Editing a minibinder against a bacterial nucleotidyltransferase domain-containing protein

The starting design is a 77-residue minibinder, and its target is a bacterial nucleotidyltransferase domain-containing protein. All structures and binding effects described here are predicted, and none has been measured.

Target sequence: MTMSMSMAVATDIEDKVRRFLRLASGKIRIVQAYLFGSSAKGTRHEWSDIDIAIVSPDFSGDPFEDSKLFFPFILQVDRAIEVHPFRPEAFTEANPFVKEILASGVPVEVVSLE

Starting binder sequence: LSPKEVFSLLPLNVLKLRAKKVAYVAKDEGAKEDAKAEARKTFAYIREKVKKSDLSDEAKKALNNAVDASEKEIDGI

Co-folded model of the target and the binder:
């Protein structure tokens, strides 16, 4: 599956993000995904996280339960991946965190599984 | 890693998510305070789960130290 990324995103980061999203989409319906933080801006250091916001109606809103859905895939691909889960109704500009993600993040196309 | 080892790492991941959110919204004082409050609820939850767990004393100490470190981190933001 081909996924679109900004020119500022390093190729290895793009590959890791695509691998992770492909695996995770087998377990949860991913409506939207955004790469944000230093990886989205090309200012990444070797200690930097790969921050991915994921929007899914399958998330409960409990960070521990939601993390169980994708954490094995993080370990499988790269431990630097940090998934920030959002229910669809929470992913709006009224949420200051989402506003920051939308301001500087890079949208990532994902495969929906039904 | 075994499933038990994966499960013991989840609290560390959630701590990172909370600290990242505080930093990201820090320029908005209201949002920063709300994110800190959310993080402190998470700290209390993890401490309680660690206390009730059957993890080794060494593992419990490591997780409580991680919570303490995260608390100091957000207090400095």
């Amino acid at each position: 599956m081909t996924m679109s990324m900004s020119m500022a995103v390093a190729t290895d980061i793009e590959d890791k993000v695509r691998r992770f999203l492909r695996l995770a989409s087998g377990k949860i319906r991913i409506v939207q995904a955004y790469l944000f933080g230093s990886s989205a801006k090309g200012t990444r250091h070797e200690w930097s996280d790969i921050d991915i916001a994921i929007v899914s109606p399958d998330f409960s809103g409990d960070p521990f339960e939601d993390s169980k859905l994708f954490f094995p895939f993080i370990l499988q691909v790269d431990r630097a991946i940090e998934v920030h889960p959002f229910r669809p109704e929470a992913f709006t500009e009224a949420n200051p965190f989402v506003k920051e993600i939308l301001a500087s993040g890079v949208p990532v196309e994902v495969v929906s599984l039904e | 890693l075994s499933p038990k080892e994966v499960f013991s790492l989840l609290p560390l991941n959630v701590l990172k998510l909370r600290a990242k959110k505080v930093a990201y919204v820090a320029k908005d004082e209201g949002a920063k305070e709300d994110a800190k409050a959310e993080a402190r609820k998470t700290f209390a939850y993890i401490r309680e789960k660690v206390k009730k767990s059957d993890l080794s004393d060494e593992a419990k100490k490591a997780l409580n130290n991680a919570v303490d470190a995260s608390e100091k981190e957000i207090d400095g933001i």

The binder lays its first helix across the target. Near the N-terminus, its Leu9, Leu10 and Asn13 gather around target Phe71, and its Val14 meets target Pro63 and Phe64. Midway along, binder Lys16 and Lys20 form salt bridges with an acidic cluster on the target, made of Asp49, Asp51 and Glu82. At the far end, binder Tyr24 rests against target Phe36, Phe97 and Glu100, and binder Lys27 pairs with that same glutamate. The binder's second helix brings Tyr45 and Ile46 against target Phe64.

Every edit is to the binder. Each step is made on the best design so far, called the current lead, and is compared with it.

Step 1. Lys27→Gly leaves the modelled interaction about as strong as before. The lysine, late in the first helix, forms a salt bridge with target Glu100, while glycine has no side chain and keeps no lasting contact. The ion pair seems to be worth little here, perhaps because water competes well for charges at the rim of an interface. The starting design remains the current lead.

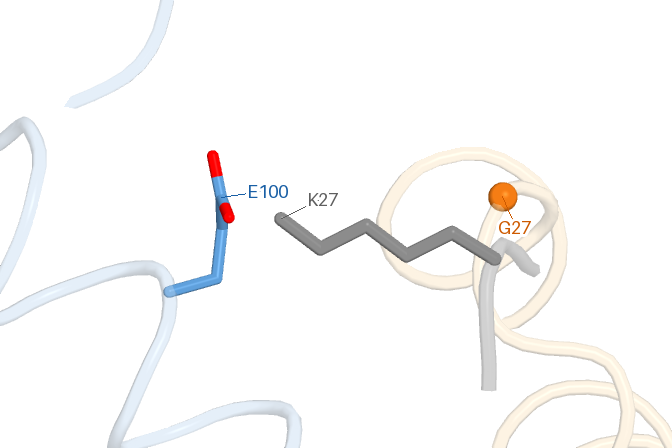
Lys27→Gly near target Glu100, with the old side chain in gray, the new residue in orange and target residues in blue. In every panel, a dashed line is a polar contact in that particular model; the text counts only contacts that most of the models share.

Step 2. With Tyr24→Lys, the modelled interaction gets much weaker. The tyrosine, on the first helix, lies against target Phe36, Phe97 and Glu100 and hydrogen-bonds to the backbone of target Gly37. The lysine variant cannot be placed on the target with confidence, so its contacts are unknown. A slender, flexible chain may be a poor substitute for a broad ring among these phenylalanines. The edit is dropped.

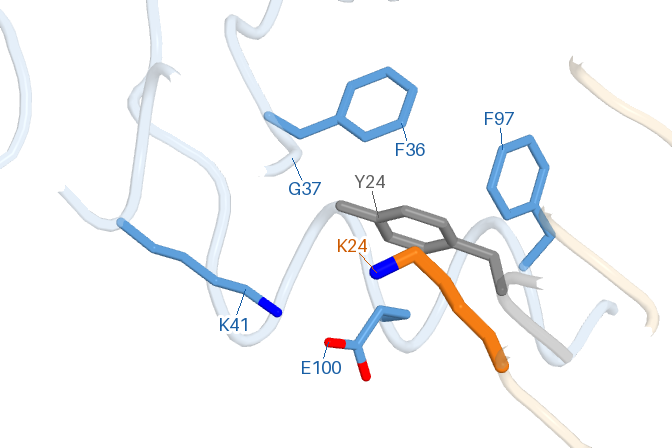
Tyr24→Lys with target Phe36, Gly37, Lys41, Phe97 and Glu100.

Step 3. Arg18→Ile makes no real difference to the modelled interaction. This first-helix arginine only grazes target Pro63, and the isoleucine has no consistent partner. Elsewhere, binder Leu10 and Pro11 reach target Phe64 as binder Val14 leaves it, and binder Tyr45 gains a hydrogen bond to target Asp62. These rearrangements bring no net benefit, and the current lead stays.

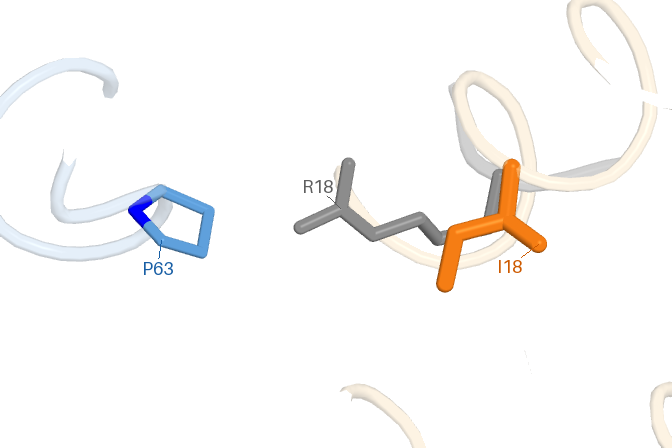
Arg18→Ile beside target Pro63.

Step 4. The modelled interaction gets stronger with Arg18→Ile/Thr42→Glu. Arg18 originally brushes target Pro63, and Thr42, on the second helix, brushes target Phe64. Neither replacement holds a steady contact. Binder Pro11 again reaches target Phe64, and binder Tyr45 again bonds to target Asp62. Meanwhile, binder Lys27 loses its bridge to target Glu100 and approaches the like-charged target Lys41. Since Ile18 alone was neutral, Glu42 appears to make the difference, though it is not tested without Ile18 and the contacts do not explain the gain. Both edits are carried forward.

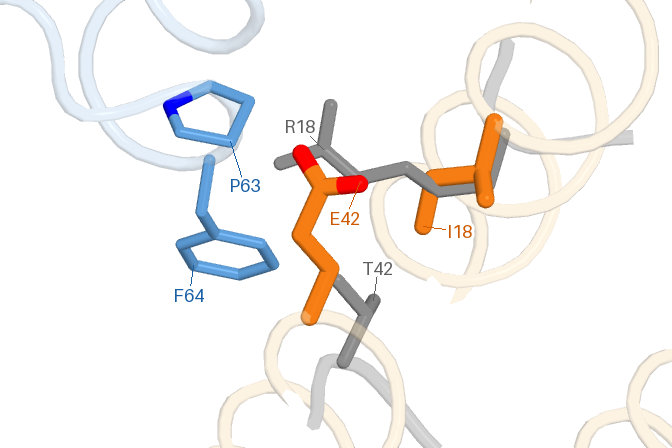
Arg18→Ile/Thr42→Glu with target Pro63 and Phe64.

Step 5. Tyr24→Arg weakens the modelled interaction sharply. The arginine keeps the tyrosine's contacts with target Phe36 and Glu100 and forms salt bridges to target Asp51 and Glu100, but gives up target Phe97 and the hydrogen bond to target Gly37. Farther back, binder Leu1, Lys16 and Lys20 lose their packing with target Leu75, Glu82 and His84, respectively. One reading is that the helix shifts to accommodate the new ion pairs and loosens its hold elsewhere. The current lead keeps Tyr24.

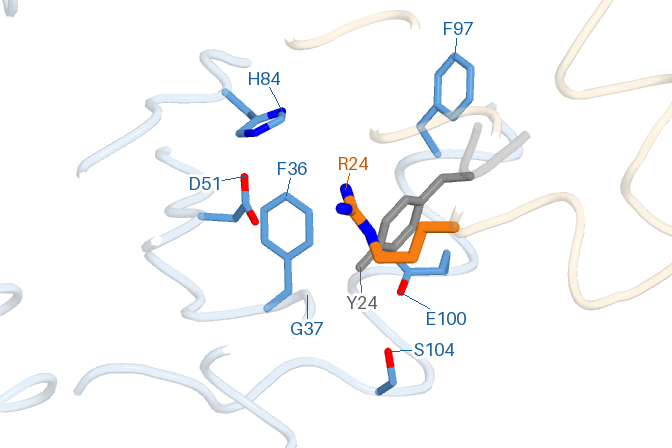
Tyr24→Arg among target Phe36, Gly37, Asp51, His84, Phe97, Glu100 and Ser104.

Step 6. After Lys49→Glu, the modelled interaction is far weaker. This second-helix lysine lies against target Phe64, and the glutamate variant has no reliable bound arrangement from which to read contacts. Glutamate offers less hydrocarbon to an aromatic ring, and it would put a negative charge near target Glu65. Either could plausibly account for the loss. Lys49 is retained.

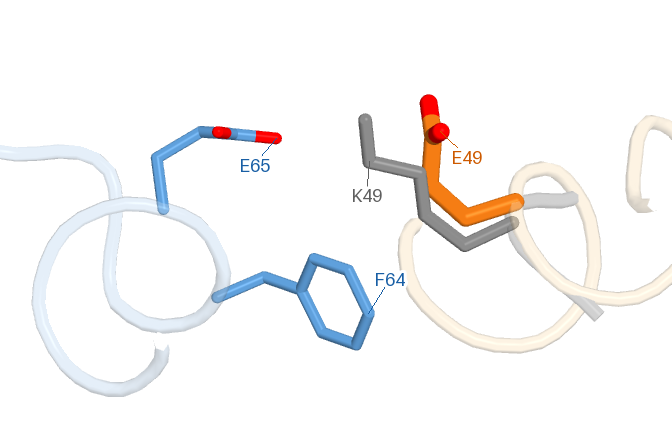
Lys49→Glu, with the variant laid onto the earlier design's pose, near target Phe64 and Glu65.

Step 7. Asn13→Tyr strengthens the modelled interaction. From the middle of the first helix, the asparagine reaches only target Phe71. The tyrosine keeps that contact, extends to target Ser67, Phe70, Ile74 and Glu82, and hydrogen-bonds to the backbone of target Val83. Binder Val6 also takes over from Leu1 against target Leu75. Tyrosine seems well suited to this pocket between a target helix and strand, with a ring for the nonpolar walls and a hydroxyl for the backbone. This variant becomes the current lead.

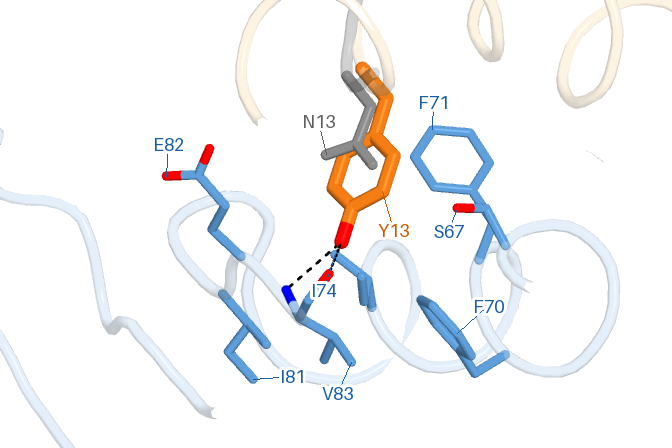
Asn13→Tyr with target Ser67, Phe70, Phe71, Ile74, Ile81, Glu82 and Val83.

Step 8. Tyr24→Arg, now made alongside Tyr13, gives a stronger modelled interaction. The tyrosine's contacts with target Phe36 and Gly37 disappear, and the arginine lies against target Phe97 while forming a salt bridge with target Glu100. Binder Phe7, Leu9 and Ile18 gain contacts with target Phe64, Leu75 and Pro63, respectively, although a few others lapse, including that of binder Lys21 with target Phe97.

The same edit was costly in step 5, and the only sequence difference is at position 13. Tyr13 may anchor the helix well enough that the arginine settles beside Phe97 and Glu100 instead of reaching toward target Asp51. Arg24 joins the current lead.

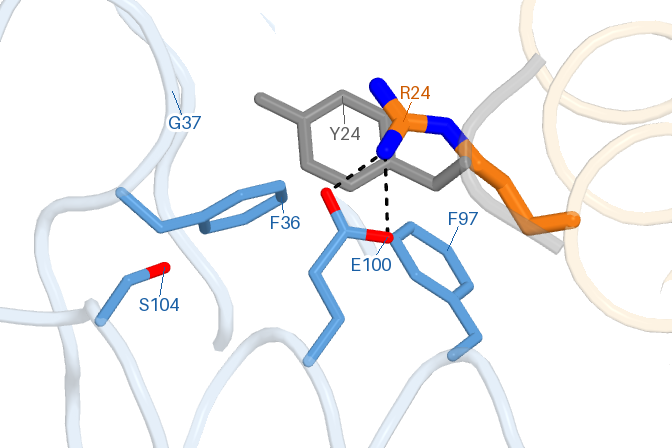
Tyr24→Arg with target Phe36, Gly37, Phe97, Glu100 and Ser104.

Step 9. Ser8→Val makes the modelled interaction much weaker. Neither residue, early in the first helix, has a persistent contact with the target. Binder Phe7, Leu9 and Ile18 lose the contacts they gained in step 8, while binder Pro11, Lys21 and Arg24 pick up others. Valine's branched side chain may disturb the local helix, but the contacts give no direct explanation for so large a loss. The serine stays.

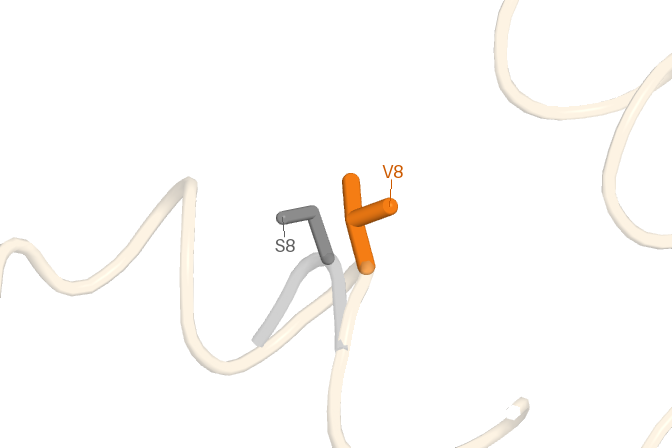
Ser8→Val, with no target residue close enough to be drawn.

Step 10. The modelled interaction gets weaker with Tyr13→His. Histidine still touches target Phe71 and Glu82, but loses the tyrosine's contacts with target Ser67, Phe70 and Ile74, along with the bond to target Val83. Binder Glu42 gains a hydrogen bond to the backbone of target Phe64 but also comes close to the like-charged target Asp62. The smaller, more polar ring probably fills the pocket less well and falls short of the strand. The current lead is unchanged.

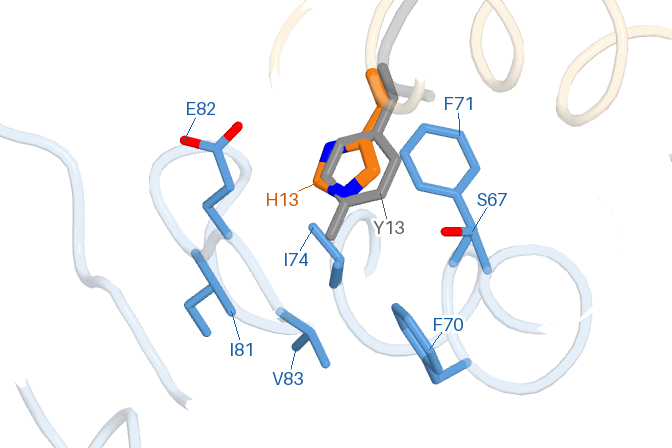
Tyr13→His with target Ser67, Phe70, Phe71, Ile74, Ile81, Glu82 and Val83.

Step 11. With Lys21→Arg, the modelled interaction holds roughly steady. The lysine, on the first helix, makes only glancing contact with target Phe97. Arginine sits more fully against that ring, and binder Val25 reaches target Pro96. The extra contact brings no clear predicted gain, so this position seems to accept either long, basic side chain. The edit is not adopted.

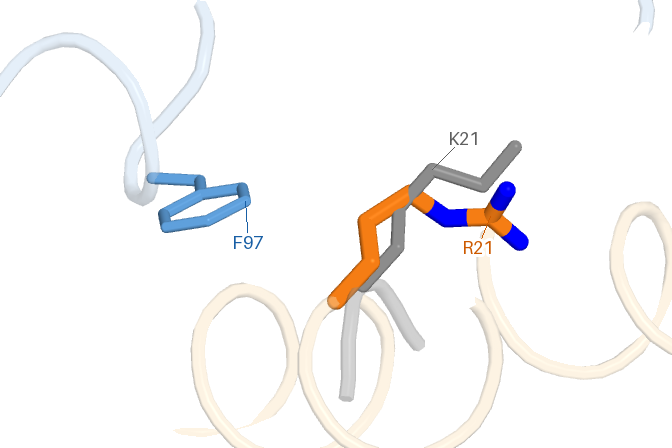
Lys21→Arg beside target Phe97.

Step 12. Asp28→Leu leads to a much weaker modelled interaction. Both residues, in the loop after the first helix, touch target Pro96. Farther away, binder Ile18 and Ile46 lose target Pro63 and Phe64, while binder Pro11, Lys21 and Arg24 gain contacts. Aspartate often stabilizes helix ends and turns, so the leucine may change the loop and the way the helices sit, though the local contacts do not establish this. Asp28 remains.

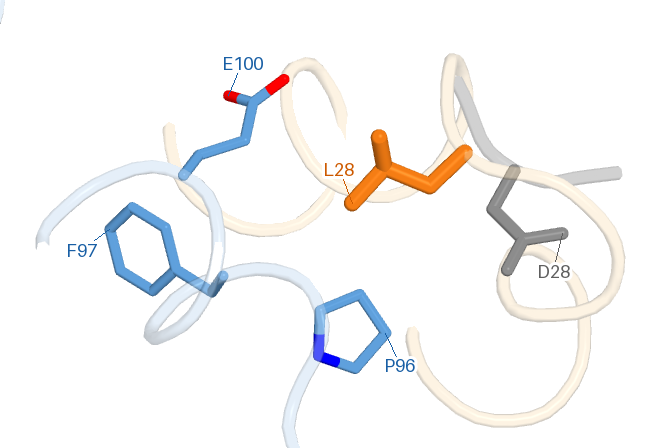
Asp28→Leu, with the old binder laid onto the new pose, near target Pro96, Phe97 and Glu100.

Step 13. Tyr13→Phe weakens the modelled interaction. Phenylalanine preserves the ring's contacts with target Ser67, Phe70, Phe71, Ile74 and Glu82, and only the hydrogen bond to the backbone of target Val83 is lost. Because the two side chains differ by just a hydroxyl, this comparison suggests that the bond adds something beyond filling the pocket. The current lead keeps its tyrosine.

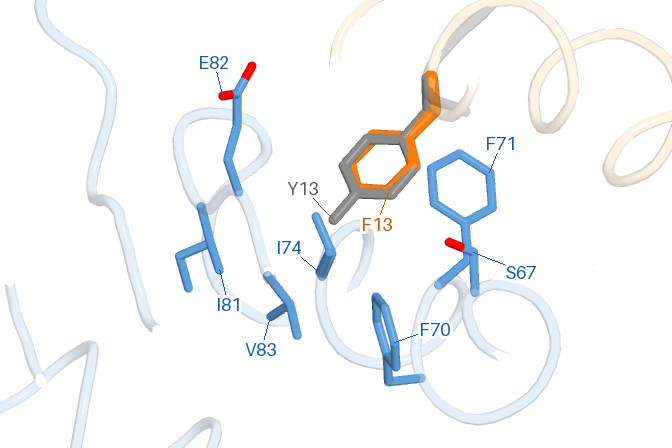
Tyr13→Phe with target Ser67, Phe70, Phe71, Ile74, Ile81, Glu82 and Val83.

Step 14. The modelled interaction falls off steeply with Lys16→Met. The first-helix lysine lies along target Glu82 and forms a salt bridge with target Asp49. Methionine, similar in shape but uncharged, keeps only the Glu82 contact. Binder Ile18, Lys27 and Ile46 also lose their target partners. The positive charge likely matters here because it faces a cluster of acidic side chains. The edit is discarded.

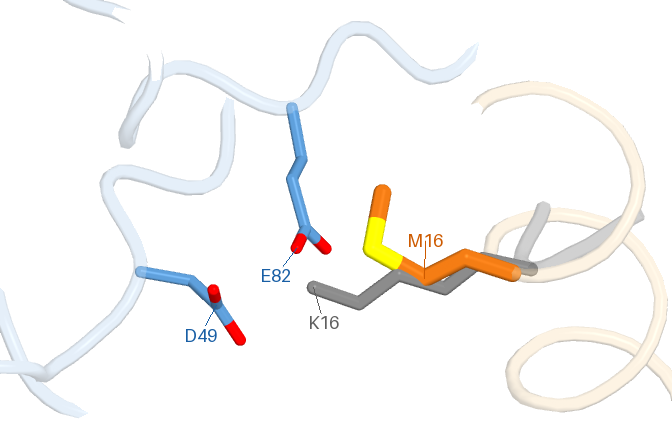
Lys16→Met with target Asp49 and Glu82.

Step 15. Leu1→Tyr leaves the modelled interaction essentially unchanged. The N-terminal leucine skims target Leu75 and Arg79, whereas the tyrosine rests against Leu75. A chain end is often mobile, which may be why the closer contact counts for little. The current lead stays as it is.

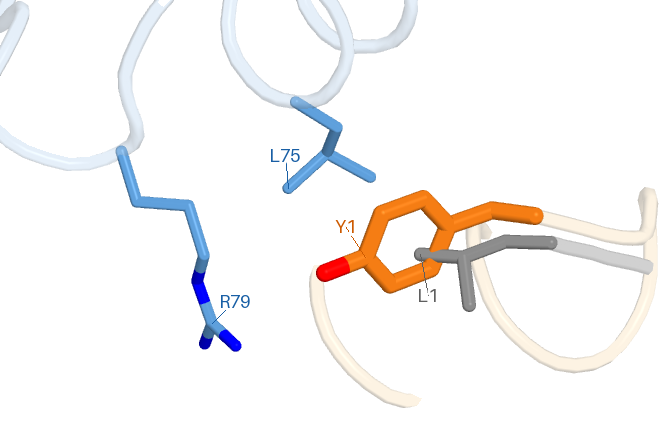
Leu1→Tyr near target Leu75 and Arg79.

Step 16. With Lys27→Tyr, the modelled interaction becomes far weaker. The salt bridge to target Glu100 goes, and the tyrosine finds no stable partner. Binder Ile18, Tyr45 and Ile46 lose their packing with target Pro63, Glu65 and Phe64, respectively, despite new contacts from binder Phe7, Pro11 and Leu17. Glycine removed the same bridge without penalty in step 1, so the lost charge alone is a doubtful explanation. The bulky ring may be disruptive, or the bridge may matter more in the current lead. Lys27 is kept.

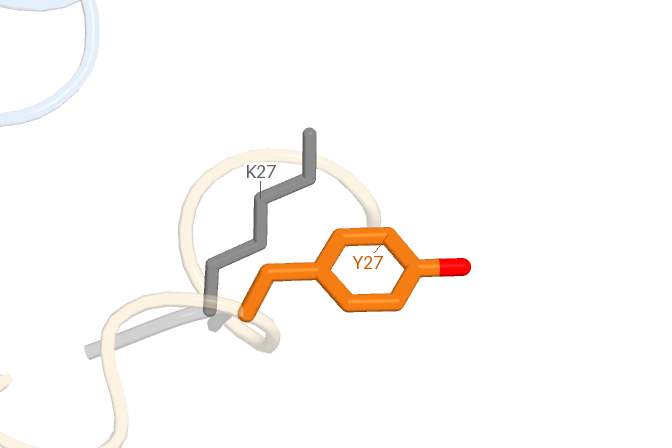
Lys27→Tyr, with the old binder laid onto the new pose and no target residue close enough to be drawn.

Step 17. Leu10→Ile makes the modelled interaction much weaker. The first-helix leucine nestles among target Phe64, Ser67, Lys68 and Phe71, and isoleucine keeps all but Lys68. Binder Phe7 moves from target Phe64 to Lys68, binder Val14 also leaves Phe64, and binder Leu9 loses target Leu75. The isomers are similarly hydrophobic, so shape is the likely cause: branching nearer the backbone may upset a close fit. The edit is not kept.

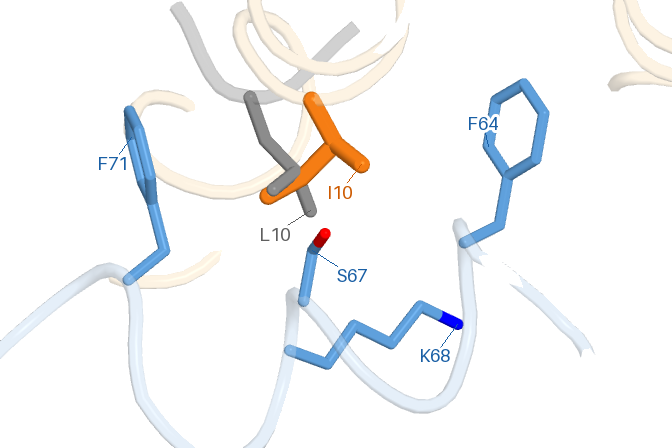
Leu10→Ile among target Phe64, Ser67, Lys68 and Phe71.

The best design overall is the lead from step 8, carrying Asn13→Tyr/Arg18→Ile/Tyr24→Arg/Thr42→Glu. Its modelled interaction is much stronger than that of the starting design, and its interface is predicted with confidence.

Final binder sequence: LSPKEVFSLLPLYVLKLIAKKVARVAKDEGAKEDAKAEARKEFAYIREKVKKSDLSDEAKKALNNAVDASEKEIDGI

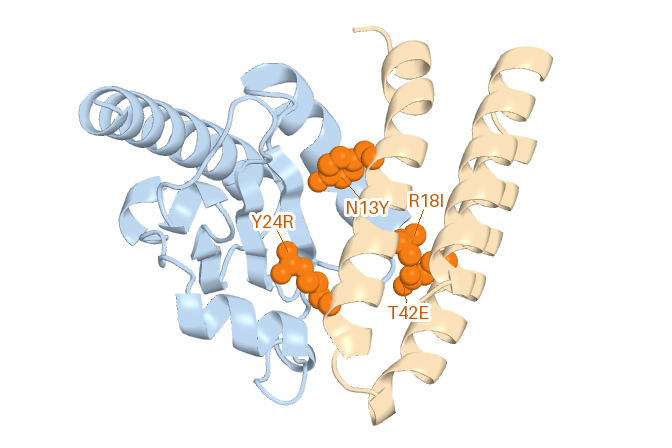
The final complex, with the target in pale blue, the binder in pale orange and the side chains that differ from the start as orange spheres.

Against this target, the predictions favor a helix that covers the nonpolar surface around target Phe64 and Phe71 and presents positive charges to the neighboring acidic patch. At binder position 13 they prefer tyrosine, whose ring fills the pocket and whose hydroxyl reaches the backbone of target Val83. At position 10 they prefer leucine even to its isomer. Binder Val6, Phe7, Leu9, Val14, Ile18, Tyr45 and Ile46 complete the cover.

Among the charged positions, the predictions favor lysine at binder position 16, facing target Asp49, with binder Lys20 also bridging to the acidic cluster. They favor keeping binder Lys49, which in the final design lies against target Phe64 and pairs with target Glu65. Arginine at binder position 24 suits target Phe97 and Glu100, but helps only with Tyr13 in place. Glu42 is favored alongside Ile18, for reasons that remain unclear.

The predictions argue against neutralizing binder Lys16, reversing the charge of Lys49, or replacing Tyr24 with a basic residue while position 13 is still asparagine. They also disfavor valine at position 8, tyrosine at 27 and leucine at 28, all peripheral sites where a more hydrophobic residue proves costly. Added contact at positions 1 and 21 brings no predicted benefit.